Mutating a minibinder against a Cryobacterium YncE family protein

The target was a YncE family protein from an unclassified Cryobacterium, possibly a single domain of it. The site consisted mainly of strands near its C-terminus, together with a patch near its N-terminus. The binder had 79 residues. All structures and binding effects were predicted by computer, and none was measured.

Target sequence: MTGTVWVANEDGASLTAIDAASNKVATTLTGLKSPHNVQATADGESVWAVSGSTSMAIKLDASTLAVTGMVATGAMPAHVVVTPDLTTSYTTNNADDTVTAVNASTMQSVATIPVGTGPHGLRPSPDGKWIYVANIGGTILGVVDTATNSQVAEIEVGAAPAQVAFSPDGRFGYAALSGENAVAKVDVATRKLIGKTAVGSRPIQTFVSPDNKYLLLSTRAPTTNHAQQSRS

Starting binder: GIEVWLFFFKDANGEDMVLFVVIDENGQPYIPPVPLDELDDDDDPDDDDFYEVPVDVDYKDKDGDHTFTVTVSVVRLSR

The two are predicted to dock like this:
């Protein structure tokens, strides 16, 4: 749980476990085609991954690394998350404009949920009641009710939302707007846009620090094997 | 493109840390964890927008050791 970071190596057909304290690879699990995204469960006992080329969500035992279940998703799954109570996983299907809900114990698909265009990032609210879905092909966040597995609202936030994060108390959502280099702040209780703050170019990922002091956005940086050791 | 992932954890001494993980198709670069409070820019008292934190990435591939910088946008939350 604490100190293990899971990474999906899409072209390497593998998942890597990294010991965060030492920043060293602890193990690599091979044989998972095109893993695009990975999520460790809050209890540290399971890892979920999605495969874009096979349209699968995959569950693994975090200690043994054994695949414990696989379930079909829609086309081109992008991200996978698990509710805080560990009962349900949600996967965005970028090419189908849907979200797949999966019962985590039975590994059965329980719903295919229409959302907006090109869903990419998603996150559960801290209380587990909502999944906010960033529809990167449009301008909205989708709001999915986890009790009904249906979209119950759309929130206009701005161009090309890529990912969403919640404040730790669940009062606010923050959407990275890759299409306008901003982060949108929304009120969870009212489902209304509060405002936008300019950020760096093409924000893709969004995080709120656990102490609620910082909202962090990583941009897609142009880093390649052409990078030279010019800063020593 | 390169994606940068952020993970928050506590180190062995209980200090709040953030780990940046950079993944590309040619290798798996990594960035040493930093204390969370090192992300604070307290020299900008009037900035309600954002500031950028450069994060140096060291990685190794078949051509040797490399260093590049990624930029994380930080918005200070008022609560």
């Amino acid at each position: 749980m604490t100190g293990t970071v899971w990474v999906a190596n899409e072209d390497g057909a593998s998942l890597t476990a990294i010991d965060a304290a030492s920043n060293k690879v602890a193990t690599t699990l091979t044989g998972l085609k095109s893993p695009h995204n990975v999520q460790a469960t809050a209890d540290g006992e399971s890892v979920w991954a999605v495969s874009g080329s096979t349209s699968m969500a995959i569950k693994l035992d975090a200690s043994t690394l054994a695949v414990t279940g696989m379930v079909a998703t829609g086309a081109m799954p992008a991200h996978v998350v698990v509710t805080p109570d560990l009962t349900t996983s949600y996967t965005t299907n970028n090419a189908d404009d849907t979200v797949t809900a999966v019962n985590a114990s039975t590994m059965q698909s329980v719903a295919t949920i229409p959302v907006g265009t090109g869903p990419h990032g998603l996150r559960p609210s801290p209380d587990g009641k909502w999944i906010y879905v960033a529809n990167i092909g449009g301008t909205i966040l989708g709001v999915v009710d986890t009790a009904t597995n249906s979209q119950v609202a759309e929130i206009e936030v701005g161009a090309a939302p890529a990912q969403v994060a919640f404040s730790p108390d669940g009062r606010f959502g923050y959407a990275a707007l890759s299409g306008e280099n901003a982060v949108a702040k929304v009120d969870v209780a009212t489902r209304k846009l509060i405002g936008k703050t300019a950020v760096g170019s093409r924000p893709i990922q969004t995080f709120v620090s656990p102490d609620n002091k910082y909202l962090l956005l990583s941009t897609r940086a142009p880093t390649t094997n052409h990078a030279q050791q010019s800063r020593s | 493109g390169i994606e940068v992932w952020l993970f928050f954890f506590k180190d062995a001494n209980g200090e709040d840390m953030v780990l940046f993980v950079v993944i590309d198709e040619n290798g798996q670069p990594y960035i040493p964890p930093v204390p969370l409070d090192e992300l604070d820019d307290d020299d900008d008292p009037d900035d309600d927008d954002f500031y950028e934190v450069p994060v140096d990435v060291d990685y190794k591939d078949k051509d040797g050791d490399h260093t590049f910088t990624v930029t994380v946008s930080v918005v200070r939350l008022s609560r």

At the start, the binder's fifth strand paired with the target strand carrying L215 and L217, while its first strand lay across target F207 and L216. Each round mutated the running best and was compared with it.

Round 1 was D48Q/L77Y, both in loops. D48 grazed target T197, while L77 nestled among target Y174 and N212 through L215, with a backbone hydrogen bond to K213. Predicted binding went down, and the starting design stayed. The variant could not be placed reliably on the target. Tyrosine may have been too bulky for the leucine's niche, though D48Q was not excluded as the cause.

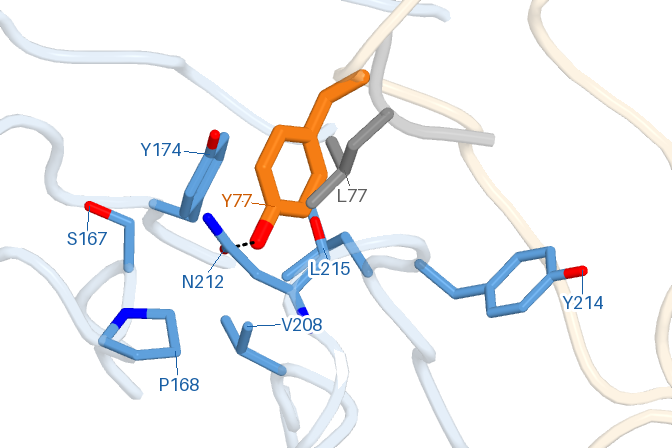
L77Y near target Y174, N212, Y214 and L215, with the old side chain gray, the new one orange and target residues blue. Here and below, any dashes link polar atoms that lie close in one sampled model; the description keeps to bonds found in a majority of the models.

Round 2 was E3A/F68Y. E3, in the first strand, formed a salt bridge with target R220, and F68, in the fifth, brushed target T223 and A227. This form was modelled to grip about as tightly, and was not kept. Neither new residue held a steady contact, suggesting that the salt bridge was dispensable.

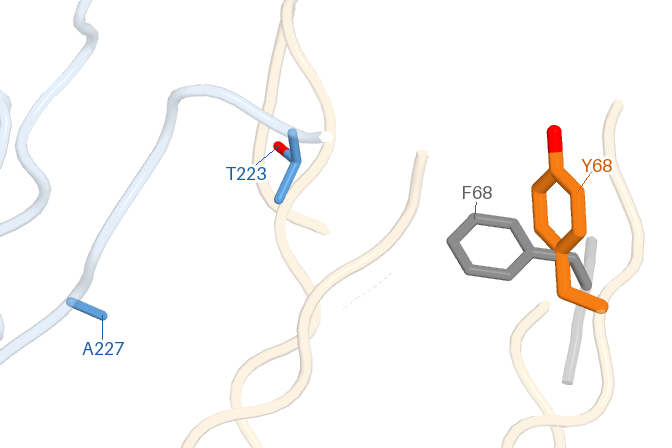
F68Y with target T223 and A227.

Round 3 was W5D/I31A. W5, in the first strand, rested against target H79 and Q205, and I31, in the third, made a backbone hydrogen bond to target N23. The variant was expected to bind more tightly and became the running best. D5 and A31 only skimmed the target, but binder G1 gained a backbone hydrogen bond to target R220, and binder P29 reached target N23. Shedding bulk perhaps let the binder settle more comfortably.

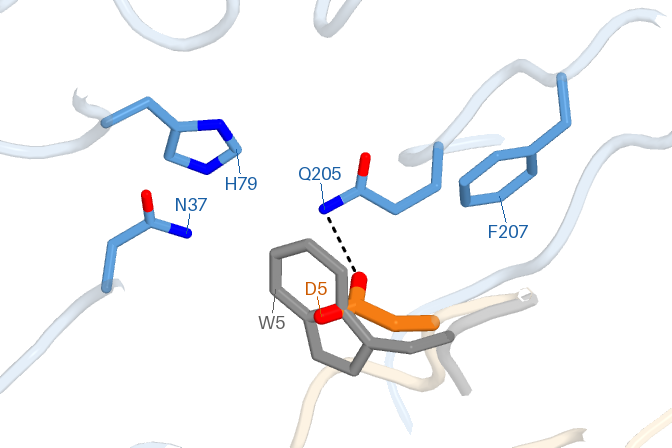
W5D with target N37, H79, Q205 and F207.

Round 4 was F8W/F50Y. F8, in the first strand, touched target F207 through P210 and L216, while F50, in the fourth, covered target A198 through G200. Computed binding fell, and both mutations were dropped. The binder shifted, with Y50 keeping its partners but W8 retaining only target F207 and P210. The larger indole probably fitted that hollow poorly.

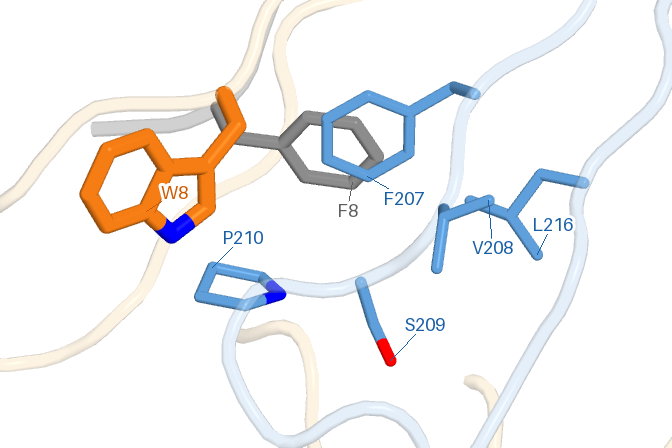
F8W with target F207 through P210 and L216.

Round 5 was P33S alone, at a third-strand proline that leaned on target N23. The P33S form was predicted to hold the target more tightly and was carried forward. S33 made no lasting contact, but the binder moved, bringing its F9, P29 and R76 against target M1, V25 and Y214, respectively. Removing proline's backbone constraint may have allowed the adjustment.

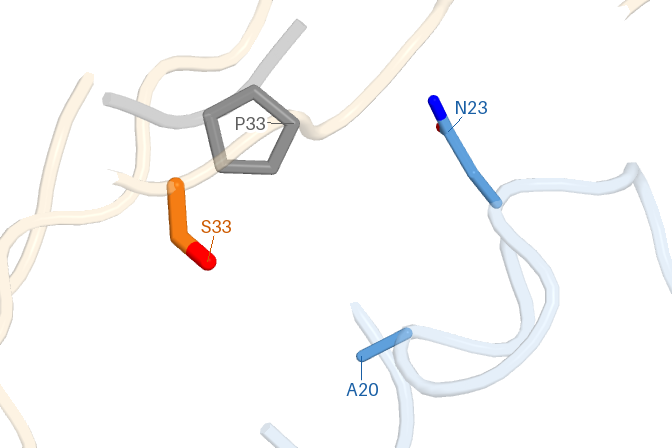
P33S with target A20 and N23.

Round 6 was R76Q/R79K. R76, in the fifth strand, lay on target Y214, and the terminal R79 had no regular partner. The variant was expected to bind less tightly and was set aside. In a shifted pose, Q76 only grazed target K213 and Y214, K79 stayed free, and binder S73 stopped packing against target L217. The looser fit along this strand might explain the decline.

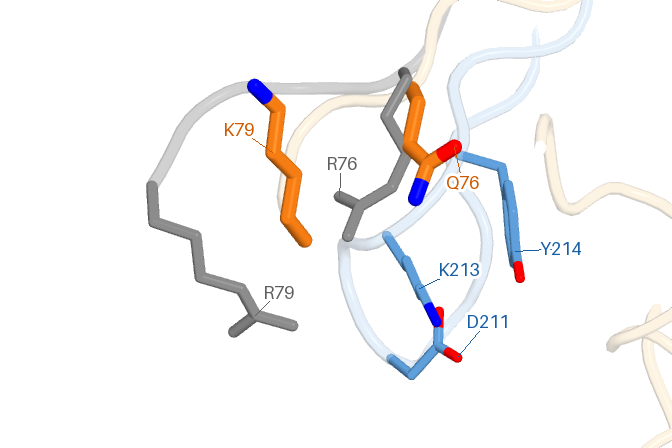
R76Q/R79K with target D211, K213 and Y214.

Round 7 was E3I/E52D. E3 still bridged to target R220, while E52, in the fourth strand, had no steady contact. Predicted binding went up, and both mutations stayed. I3 packed against target S218 and hydrogen-bonded to it through its backbone, binder V21 reached target V5, and D52 remained free. Isoleucine favors strands and offers more packing surface than the alanine tried earlier, making it the likelier contributor.

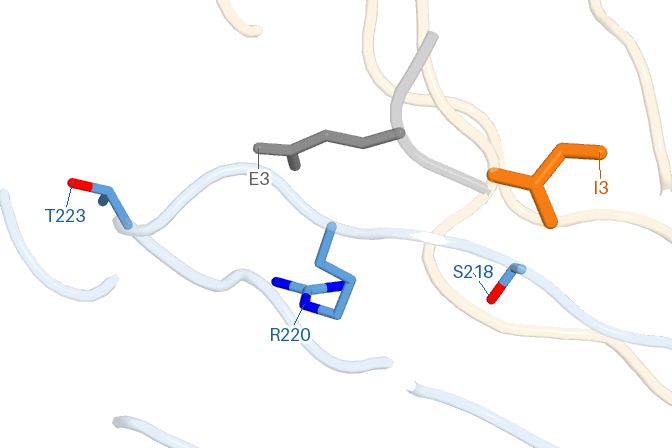
E3I with target S218, R220 and T223.

Round 8 was L6I/P32Q/F50V. L6, in the first strand, sat on target F207 and L216; P32, in the third, brushed target N23; and F50 now covered target V199 and G200. The modelled grip tightened, making this the running best. I6 kept the leucine's partners, Q32 came free, V50 retained target V199, and binder P29 moved onto target V7. Two beta-branched residues and one fewer proline may have steadied the strands, but their effects could not be separated.

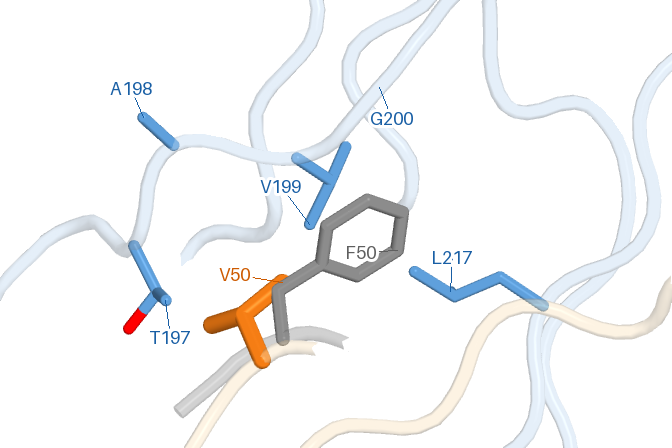
F50V with target T197 through G200 and L217.

Round 9 was F8Y/F9V. F8 still occupied its hollow, and neighboring F9 touched target M1. The variant was expected to bind less tightly and was discarded. The binder shifted and V9 met target A20 instead. Y8, like W8 before it, lost target V208, S209 and L216, hinting that even an added hydroxyl was hard to accommodate.

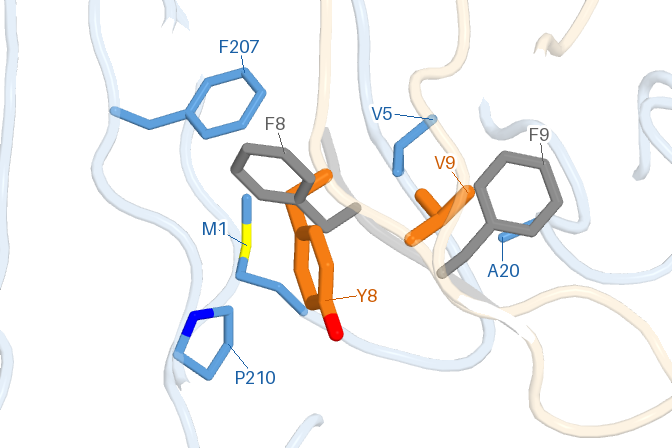
F8Y/F9V with target M1, V5, A20, F207 and P210, the old binder laid onto the new pose.

Round 10 was D24Y/D40N/R76Y. D24, in the second strand, had no steady partner; loop residue D40 packed against and hydrogen-bonded to target Y214; and R76 now just reached target K213. Computed binding dropped, leaving the running best unchanged. The pose moved, Y24 stayed free, and N40 and Y76 both touched target Y214, but the hydrogen bond was gone. Neutral asparagine is a weaker acceptor than aspartate, which may have mattered.

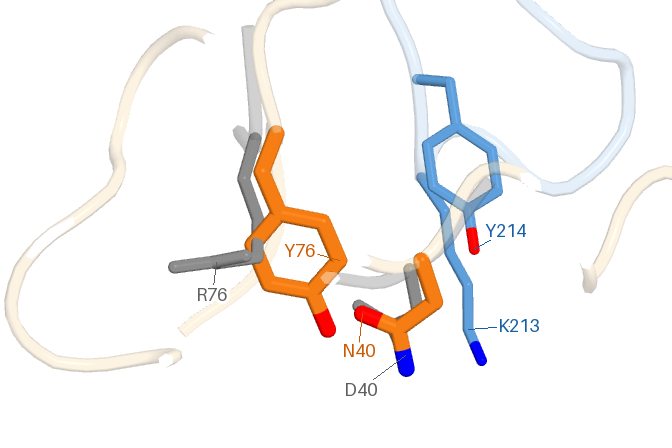
D40N/R76Y with target K213 and Y214.

Round 11 was Y30R/V75Y. Y30, in the third strand, skimmed target I18 and N23, while V75, in the fifth, packed and paired backbones with target L215. This form was predicted to grip about as tightly and was not adopted. R30 stayed peripheral, and Y75 preserved the pairing while adding packing and a hydrogen bond with target T197. Contacts lost at target M1 and Y214 as the binder shifted perhaps offset that gain.

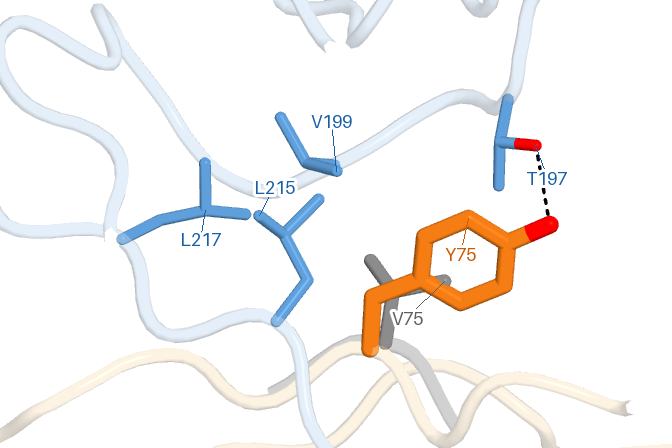
V75Y with target T197, V199, L215 and L217.

Round 12 was D16L/Y51F. D16, in the second strand, had no consistent contact, and Y51, in the fourth, grazed target Y214. The variant was expected to bind about as well, so the running best stood. L16 reached target P210 and D211, and F51 was free. Binder F7, L36 and L39 each lost contact with a partner, possibly cancelling any benefit.

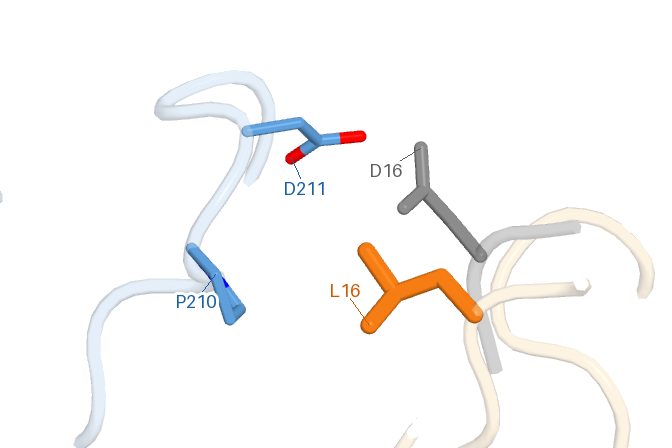
D16L with target P210 and D211.

Round 13 was I6F/S73W/V75M. I6 rested on target F207 and L216, while S73 and V75 paired with target L217 and L215. Predicted binding went down, and the set was dropped. The pairing survived and all three new residues touched more of the target, with W73 stretching from target V199 to T219. The contacts did not readily explain the outcome, although binder V74 lost target L216, a possible sign of crowding.

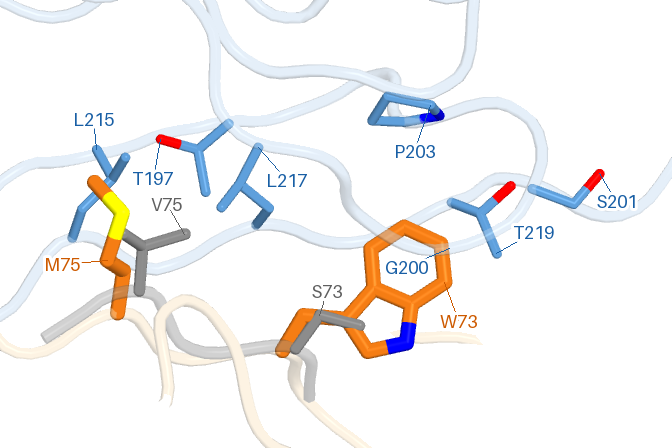
S73W/V75M with target T197, G200, S201, P203, L215, L217 and T219.

Round 14 was I6V/L39E/D40I. Like I6, loop residue L39 touched target L216, and it shared target Y214 with D40. This form was modelled to grip far less tightly and was rejected. The pose changed. V6 kept its partners, but E39 and I40 both disengaged, and binder L36 left target S209. Putting a charge against a hydrophobic patch while removing the hydrogen-bond acceptor probably released the loop.

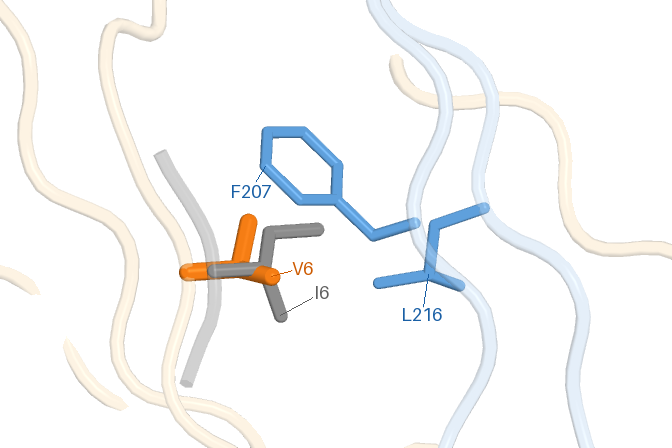
I6V with target F207 and L216.

Round 15 was Y30N/V75K. Y30 lightly touched target I18 and N23, and V75 lay against target L215. The variant was expected to bind about as well and was not kept. N30 only brushed target I18, while K75 kept the backbone pairing and reached target T197. As with tyrosine, the backbone seemed to matter more here than the side chain.

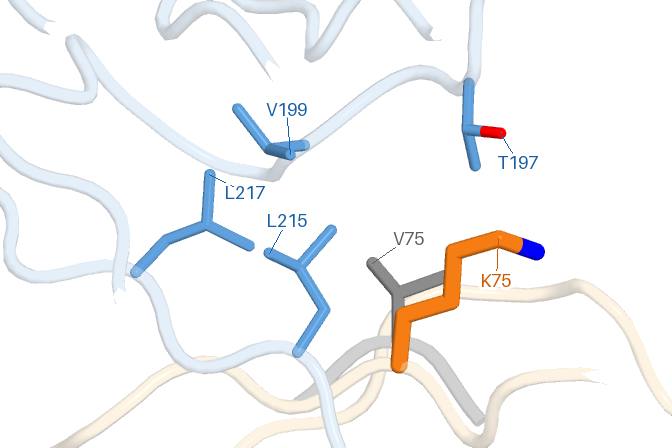
V75K with target T197, V199, L215 and L217.

The best design overall came from round 8 and carried E3I/W5D/L6I/I31A/P32Q/P33S/F50V/E52D. It was predicted to bind far better than the start, with a confidently modelled interface.

Final binder: GIIVDIFFFKDANGEDMVLFVVIDENGQPYAQSVPLDELDDDDDPDDDDVYDVPVDVDYKDKDGDHTFTVTVSVVRLSR

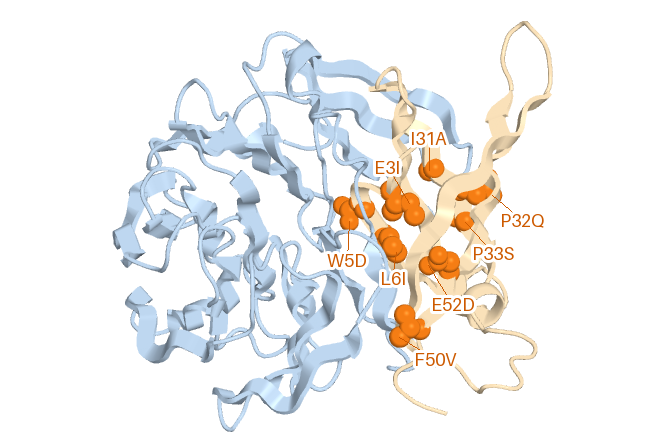
The final complex, with the target pale blue, the binder pale orange and side chains that differ from the start as orange spheres.

The predictions favored a binder that paired its backbone at S73, V75 and L77 with target L217, L215 and K213, and covered target F207 and L216 with hydrophobic side chains: isoleucine at binder position 6, phenylalanine at 8 and leucine at 39. They also favored an acceptor such as D40 for target Y214, leucine at 77, and isoleucine at 3 against target S218. Binder F7, F9, L19, V21, I23 and P29 covered the largely hydrophobic patch around target M1, V5 and V7. Small residues suited binder positions 5, 31 and 50, serine was preferred to proline at 33, and positions 30 and 75 tolerated variety.

The predictions argued against larger aromatics at binder position 8, tyrosine at 77, added bulk at 6 and 73 together, and disrupting the L39 and D40 pair. These cautions came from combined mutations, so the blame on any one residue remained an inference.